Side-chain changes in a minibinder against a DUF4440 domain-containing protein

A loop arginine, next in sequence to a phenylalanine, places a positive charge beside a nonpolar patch on the target, a DUF4440 domain-containing protein from Pseudomonadota. Another loop in the site carries a glutamate and an arginine side by side. The 90-residue starting binder lays its second helix across this surface, with further contacts from its first helix and an acidic loop. Every structure and binding outcome described here is predicted by computation rather than measured.

Target sequence: MTADEQALVDAEAAFNRAMISNDPAKIRECISADWVLVTPERGPIPGAAVLDAIAGGTLVHDTMTKQSRVVRVFGTTGFVTGRGQNTGWFRGQPIGADEWITDIYRRADGRWLCELTHLTPAVTPDDKA

Starting binder sequence: MIRVRTREEMFEAFKRAVEEEDVDDDDIWPYGGMGFQLPDGTVVLLEPPGYDEMRGERLRYEEKRFQRLFMYMRIEKASEYAERKRRRAQ

Each trial is compared with the working design, the best variant up to that point. Residues belong to the binder unless identified as the target's.

1. R65K + I75V alters helix 2, where R65 forms a salt bridge with target E41 and a hydrogen bond to the target P40 backbone, and I75 rests against target A49, A53 and F90. The modelled interface deteriorates sharply, leaving no reliable binding pose. Both changes are conservative, so the reach of the guanidinium group, the bulk of isoleucine, or both may matter.

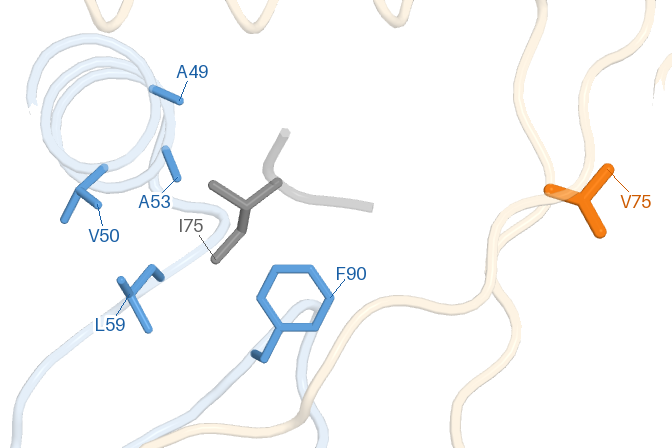
I75V, overlaid on the earlier design's pose, with the old side chain gray, the new one orange, and target A49, V50, A53, L59 and F90 blue. These views use one predicted model apiece and draw its polar contacts as dashes; the discussion ignores those that don't recur across predictions.

2. In R7E + L69E, glutamates replace R7 of helix 1, which grazes target E41, and L69 of helix 2, which lies against target E41 and R42. The calculation strongly disfavors the pair and cannot place the binder with confidence. Repulsion from target E41 and loss of leucine packing are both plausible causes.

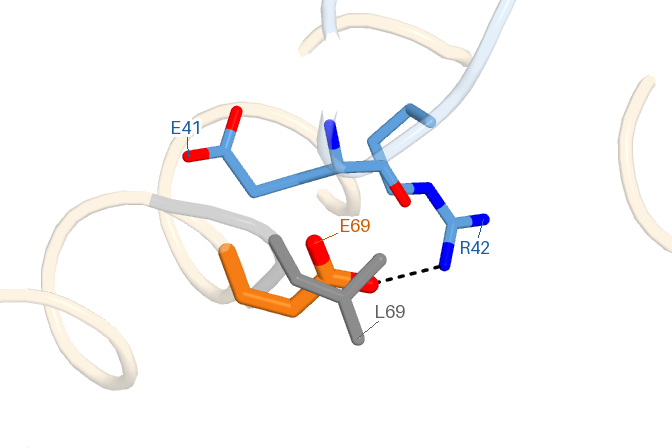
L69E beside target E41 and R42.

3. Y72T + E76P replaces a ring that covers target T39, R42 and I45 and a glutamate that pairs with target R42 and touches target I45. This is predicted to diminish binding greatly, and no dependable pose emerges. Threonine probably cannot fill the ring's space, while proline removes the charge and may distort helix 2.

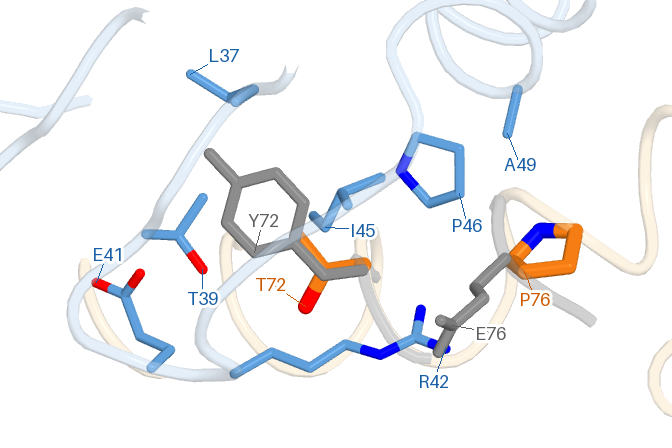
Y72T + E76P with target residues including T39, R42 and I45.

4. R7N + D25I changes the arginine at the margin of target E41 and a loop aspartate that forms a salt bridge with target R91. The modelled interface improves greatly, and both changes enter the working design. N7 hydrogen-bonds to the target E41 backbone, while I25 only brushes target R91. That arginine now meets the D26 backbone and W29, and Y61 settles against target T124. The new hydrogen bond or a resettled loop could be responsible; the trial does not separate them.

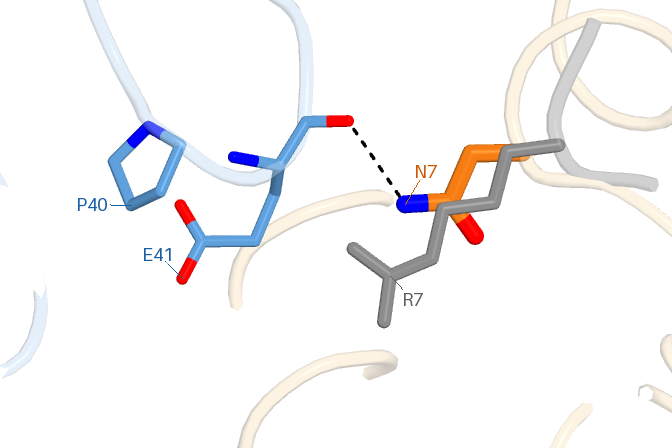
R7N near target P40 and E41.

5. N7D + R65Y replaces the asparagine bonded to the target E41 backbone, along with R65, now only lightly in contact with target P40 and E41. The result is computed to be highly unfavorable, with no trustworthy pose. An aspartate side chain cannot donate the amide's hydrogen bond and may be repelled by target E41, although the tyrosine could also contribute.

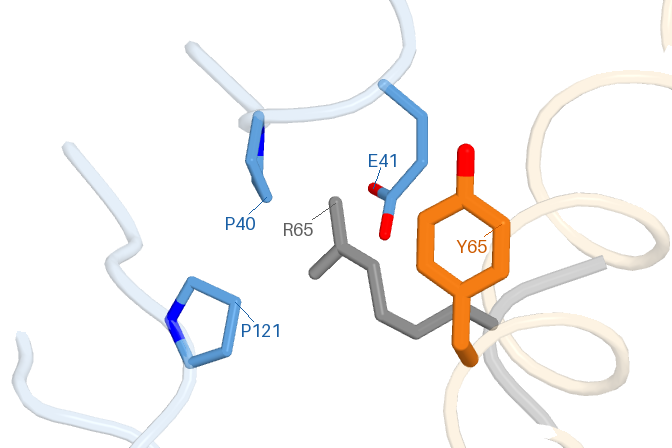
R65Y with target P40, E41 and P121.

6. R68V + S79D acts on helix 2. R68 lies along target E41, bonds to the target G96 backbone and pairs with target E99, whereas S79 just reaches target D52. The changes are predicted to be severely deleterious, and the binder's placement becomes uncertain. Valine cannot make the arginine's polar contacts, and aspartate may sit poorly beside target D52.

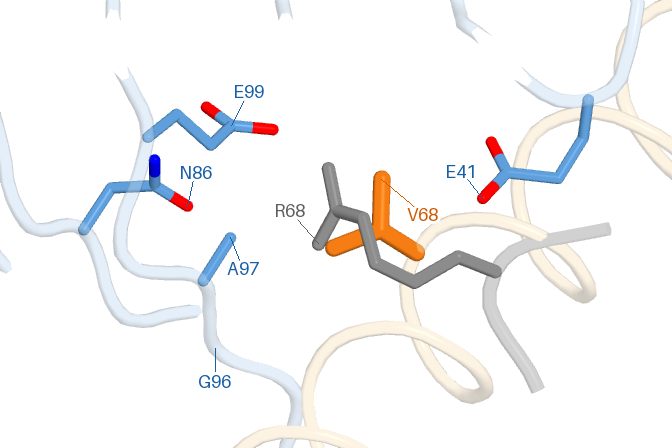
R68V among target E41, N86, G96, A97 and E99.

7. E57D + R58Y changes neighbors in helix 2 that both skim target P125. The calculation disfavors this variant. Neither new residue holds a steady contact. S79 gains packing with target A49, but D26 and W29 lose their contacts with target R91, and Y61 leaves target T124. These scattered effects suggest a shift of the binder, which the local contacts do not explain.

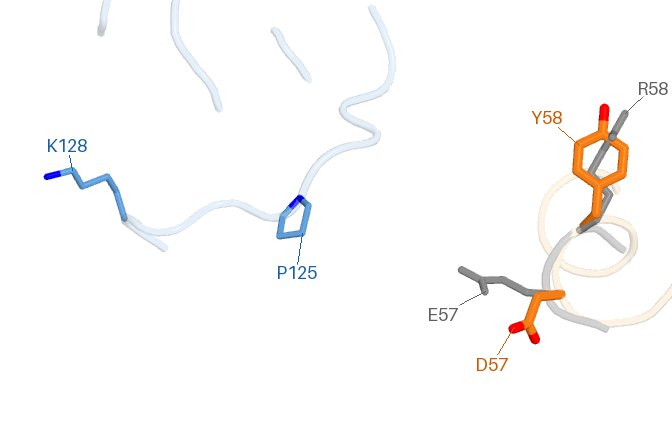
E57D + R58Y near target P125 and K128.

8. I28V + R65W shortens a loop residue whose backbone bonds to target R91 and replaces the arginine bordering target P40 and E41. Predicted binding diminishes steeply, and no pose is well defined. Since valine retains the same backbone groups, the bulky indole seems the likelier cause, though it is not tested alone.

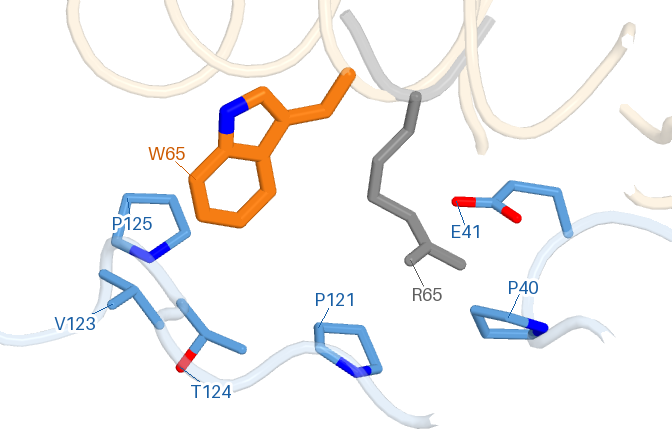
R65W, overlaid on the earlier design's pose, with target residues including P40, E41 and P121.

9. D26E + R65L lengthens another loop residue bonded through its backbone to target R91, and puts leucine in place of the arginine near target P40 and E41. The combination is strongly disfavored by the calculation, which finds no convincing pose. Leucine offers no polar group to that target loop, and the longer glutamate might also unsettle the binder's own loop.

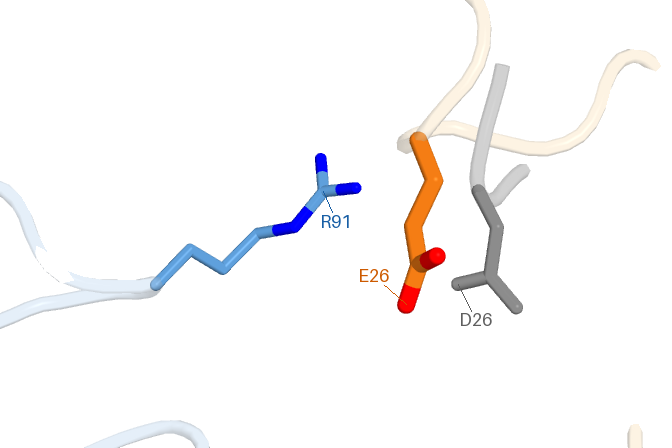
D26E, overlaid on the earlier design's pose, beside target R91.

10. D26A + E76D trims D26, a backbone partner of target R91, and E76, which pairs with target R42 and leans on target I45. The modelled interface deteriorates. D76 preserves the glutamate's contacts, but A26 has no stable contact and W29 parts from target R91. The D26 side chain may help shape the loop, although a cost from the shorter acid at 76 cannot be excluded.

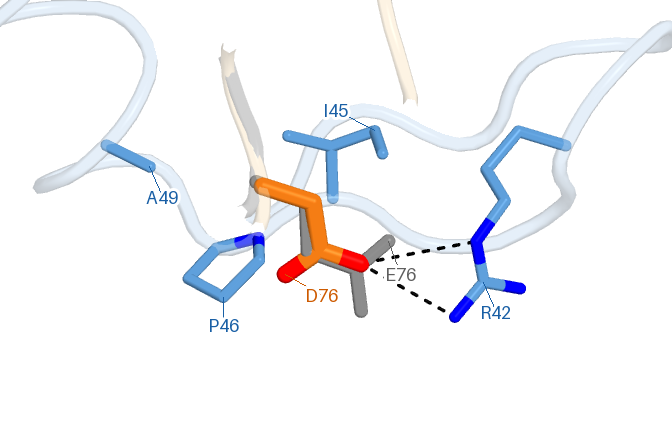
E76D with target R42, I45, P46 and A49.

11. F70D + M71F replaces F70, which has no persistent target contact, and M71, which nestles against target F90 and I95. The pair is computed to be very unfavorable, and no reliable complex results. A rigid ring may not fit where flexible methionine does, and aspartate may destabilize helix 2.

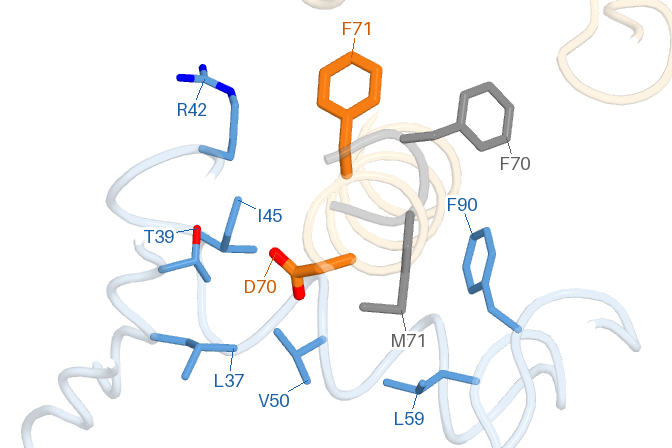
F70D + M71F, overlaid on the earlier design's pose, with target residues including I45, L59 and F90.

12. N7E + K64L exchanges the amide bonded to the target E41 backbone and a lysine in glancing contact with target G96. A large loss of binding is predicted, with the pose left unresolved. As in trials 2 and 5, an acid at position 7 may conflict with target E41, but each time another change accompanies it.

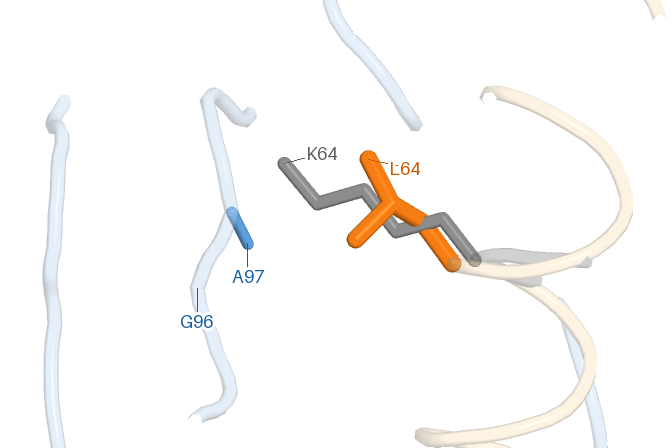
K64L beside target G96 and A97.

13. W29E + R74F involves W29, on strand 2 against target R91, and R74, which touches target F90 and R91 and holds its positive charge close to the latter. The changes are predicted to boost binding and join the working design. E29 forms a salt bridge with target R91, and F74 lies against target T58, F90 and R91. S79 gains packing with target A49 and D52, while I75 leaves target F90. Trading repulsion for attraction around target R91 probably helps, as may the ring's packing.

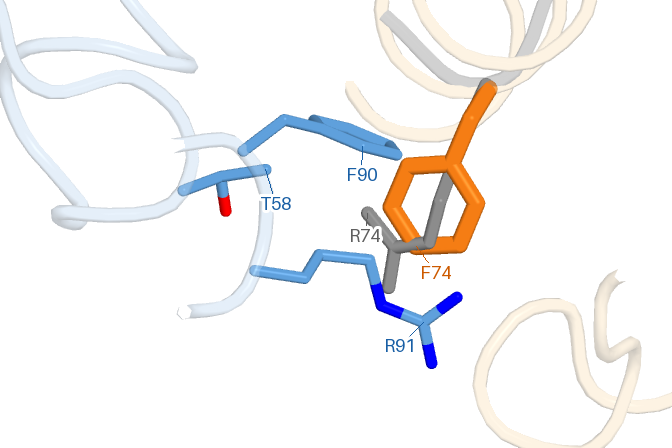
R74F with target T58, F90 and R91.

14. Y72H + F74Q substitutes two aromatics: Y72, against target T39, E41, R42 and I45, and F74, against target T58, F90 and R91. The outcome is computed to be unfavorable. H72 keeps its partners except target E41, and Q74 touches target F90 and hydrogen-bonds to target R91. However, I28 and E29 lose their bonds to that arginine, and F70 leaves target F90 as I75 returns to it. Glutamine may compete for target R91, and histidine offers less packing surface.

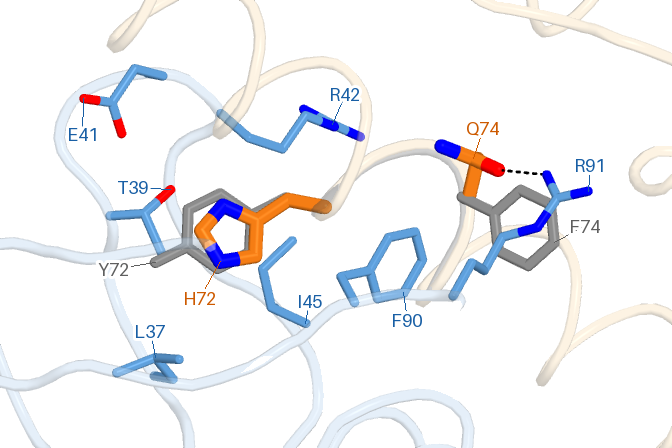
Y72H + F74Q with target residues including T39, R42, I45, F90 and R91.

15. F11Q + E57L replaces the helix 1 ring resting on target R42 and the glutamate at the edge of target P125. The pair is predicted to be deleterious. Q11 still touches target R42 and adds a hydrogen bond, L57 makes no lasting contact, and R65 gains packing with target E41. The contacts do not readily explain the decline; a flat ring may simply suit target R42 better.

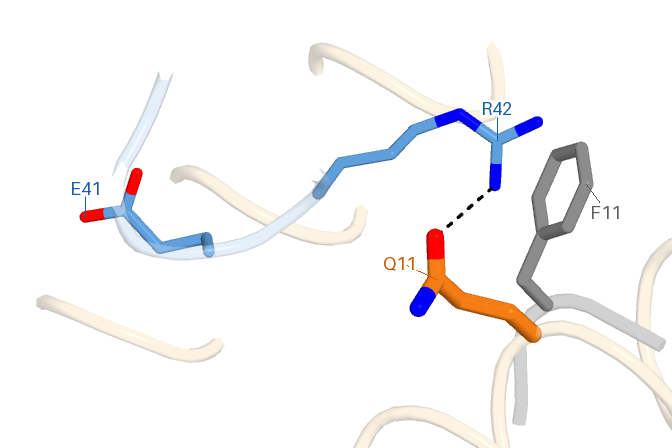
F11Q beside target E41 and R42.

16. R58M + Y72R changes an arginine that brushes target P125 and the tyrosine seated on target T39, E41, R42 and I45. The modelled interface deteriorates severely, and the binder has no assured position. Arginine at 72 would lose the ring packing and bring positive charge toward target R42, which seems more consequential than the peripheral methionine.

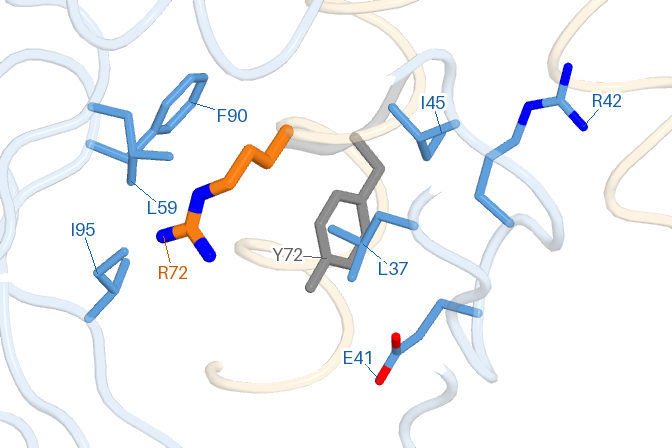
Y72R, overlaid on the earlier design's pose, with target residues including E41, R42 and I45.

17. I28V + R65Y combines changes previously tried with other partners. The I28 backbone bonds to target R91, and R65 now bonds to the target P40 backbone and pairs with target E41. The calculation disfavors the variant. Both hydrogen bonds persist, and Y65 lies against target E41, whose salt bridge passes to R68; Y61 loses target T124. Tyrosine can evidently be accommodated in this model, but may replace arginine only in part.

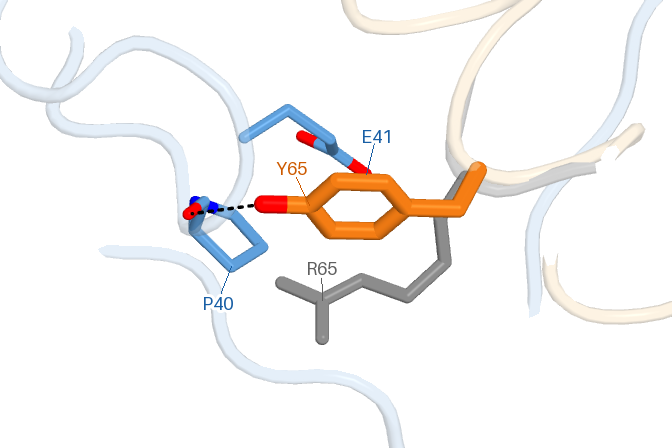
R65Y next to target P40 and E41.

18. E57N + L69Y alters the glutamate grazing target P125 and the leucine against target E41 and R42. Binding is predicted to diminish. N57 just reaches target K128, Y69 keeps the packing and hydrogen-bonds to target R42, and R68 pairs with target E41. N7, however, loses its bond to the target E41 backbone, perhaps because the larger ring crowds this loop.

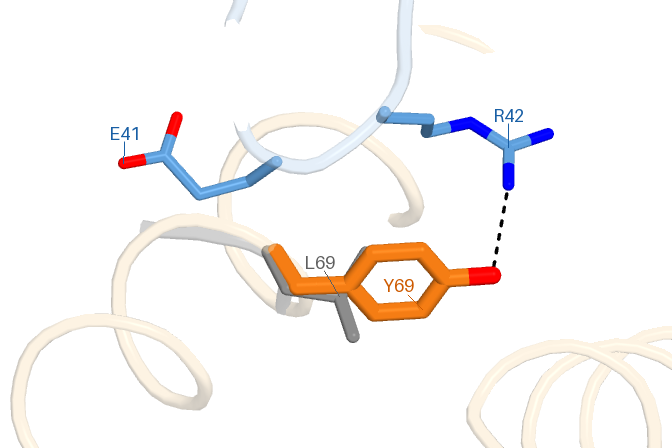
L69Y with target E41 and R42.

19. E29Q + E62A neutralizes the glutamate paired with target R91 and another, in helix 2, that has no regular target contact. The effect is predicted to be about neutral, and the working design is retained. Q29 only grazes target R91, while R65 gains packing with target E41. The salt bridge thus appears dispensable, which hints that R74F matters more in trial 13, unless E62A masks a loss here.

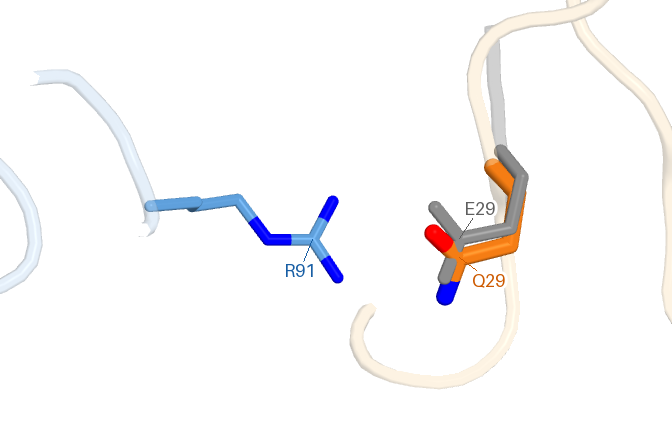
E29Q beside target R91.

The best design overall is that of trial 13, carrying R7N + D25I + W29E + R74F. The calculation strongly favors it over the start and predicts its interface with confidence.

Final binder sequence: MIRVRTNEEMFEAFKRAVEEEDVDIDDIEPYGGMGFQLPDGTVVLLEPPGYDEMRGERLRYEEKRFQRLFMYMFIEKASEYAERKRRRAQ

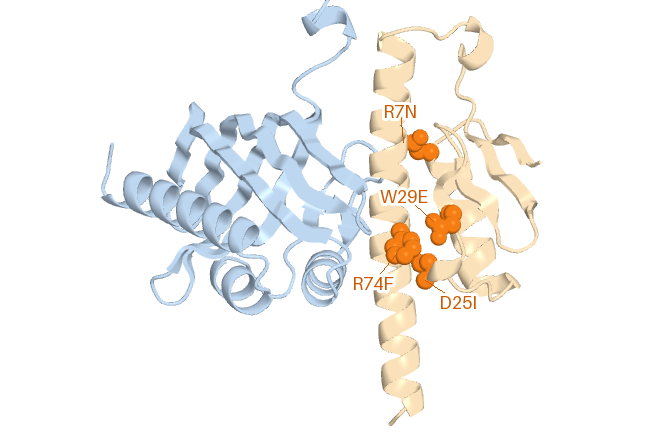
The whole final complex, with the target pale blue, the binder pale orange, and the side chains that differ from the start as orange spheres.

The predictions favor a helix that presents nonpolar and aromatic side chains to the middle of the site. L69 and Y72 cover the loop bearing target E41 and R42, helped by F11 from helix 1. F70, M71 and F74 gather around target F90, and I75 meets target A49, A53 and L59. At the edges, Y61 rests on target T124 and P125, and the small S79 on target A49 and D52.

Around this core, the favored polar groups are a neutral amide at 7 for the target E41 backbone, arginines at 65 and 68 for target E41 and the target P40 and G96 backbones, and glutamate at 76 for target R42. Target R91 is best served in the models by the backbones of D26 and I28 and an uncharged ring at 74, with either glutamate or glutamine at 29.

Because all changes come in pairs, advice on single positions remains an inference. The predictions argue against acids near target E41 or D52, positive charge near target R42 or R91, proline within helix 2, and replacement of R65, R68, M71 or Y72. They also favor keeping the nonpolar residues at 11, 69 and 74, since variants that add a hydrogen bond at these positions are all computed to be less favorable.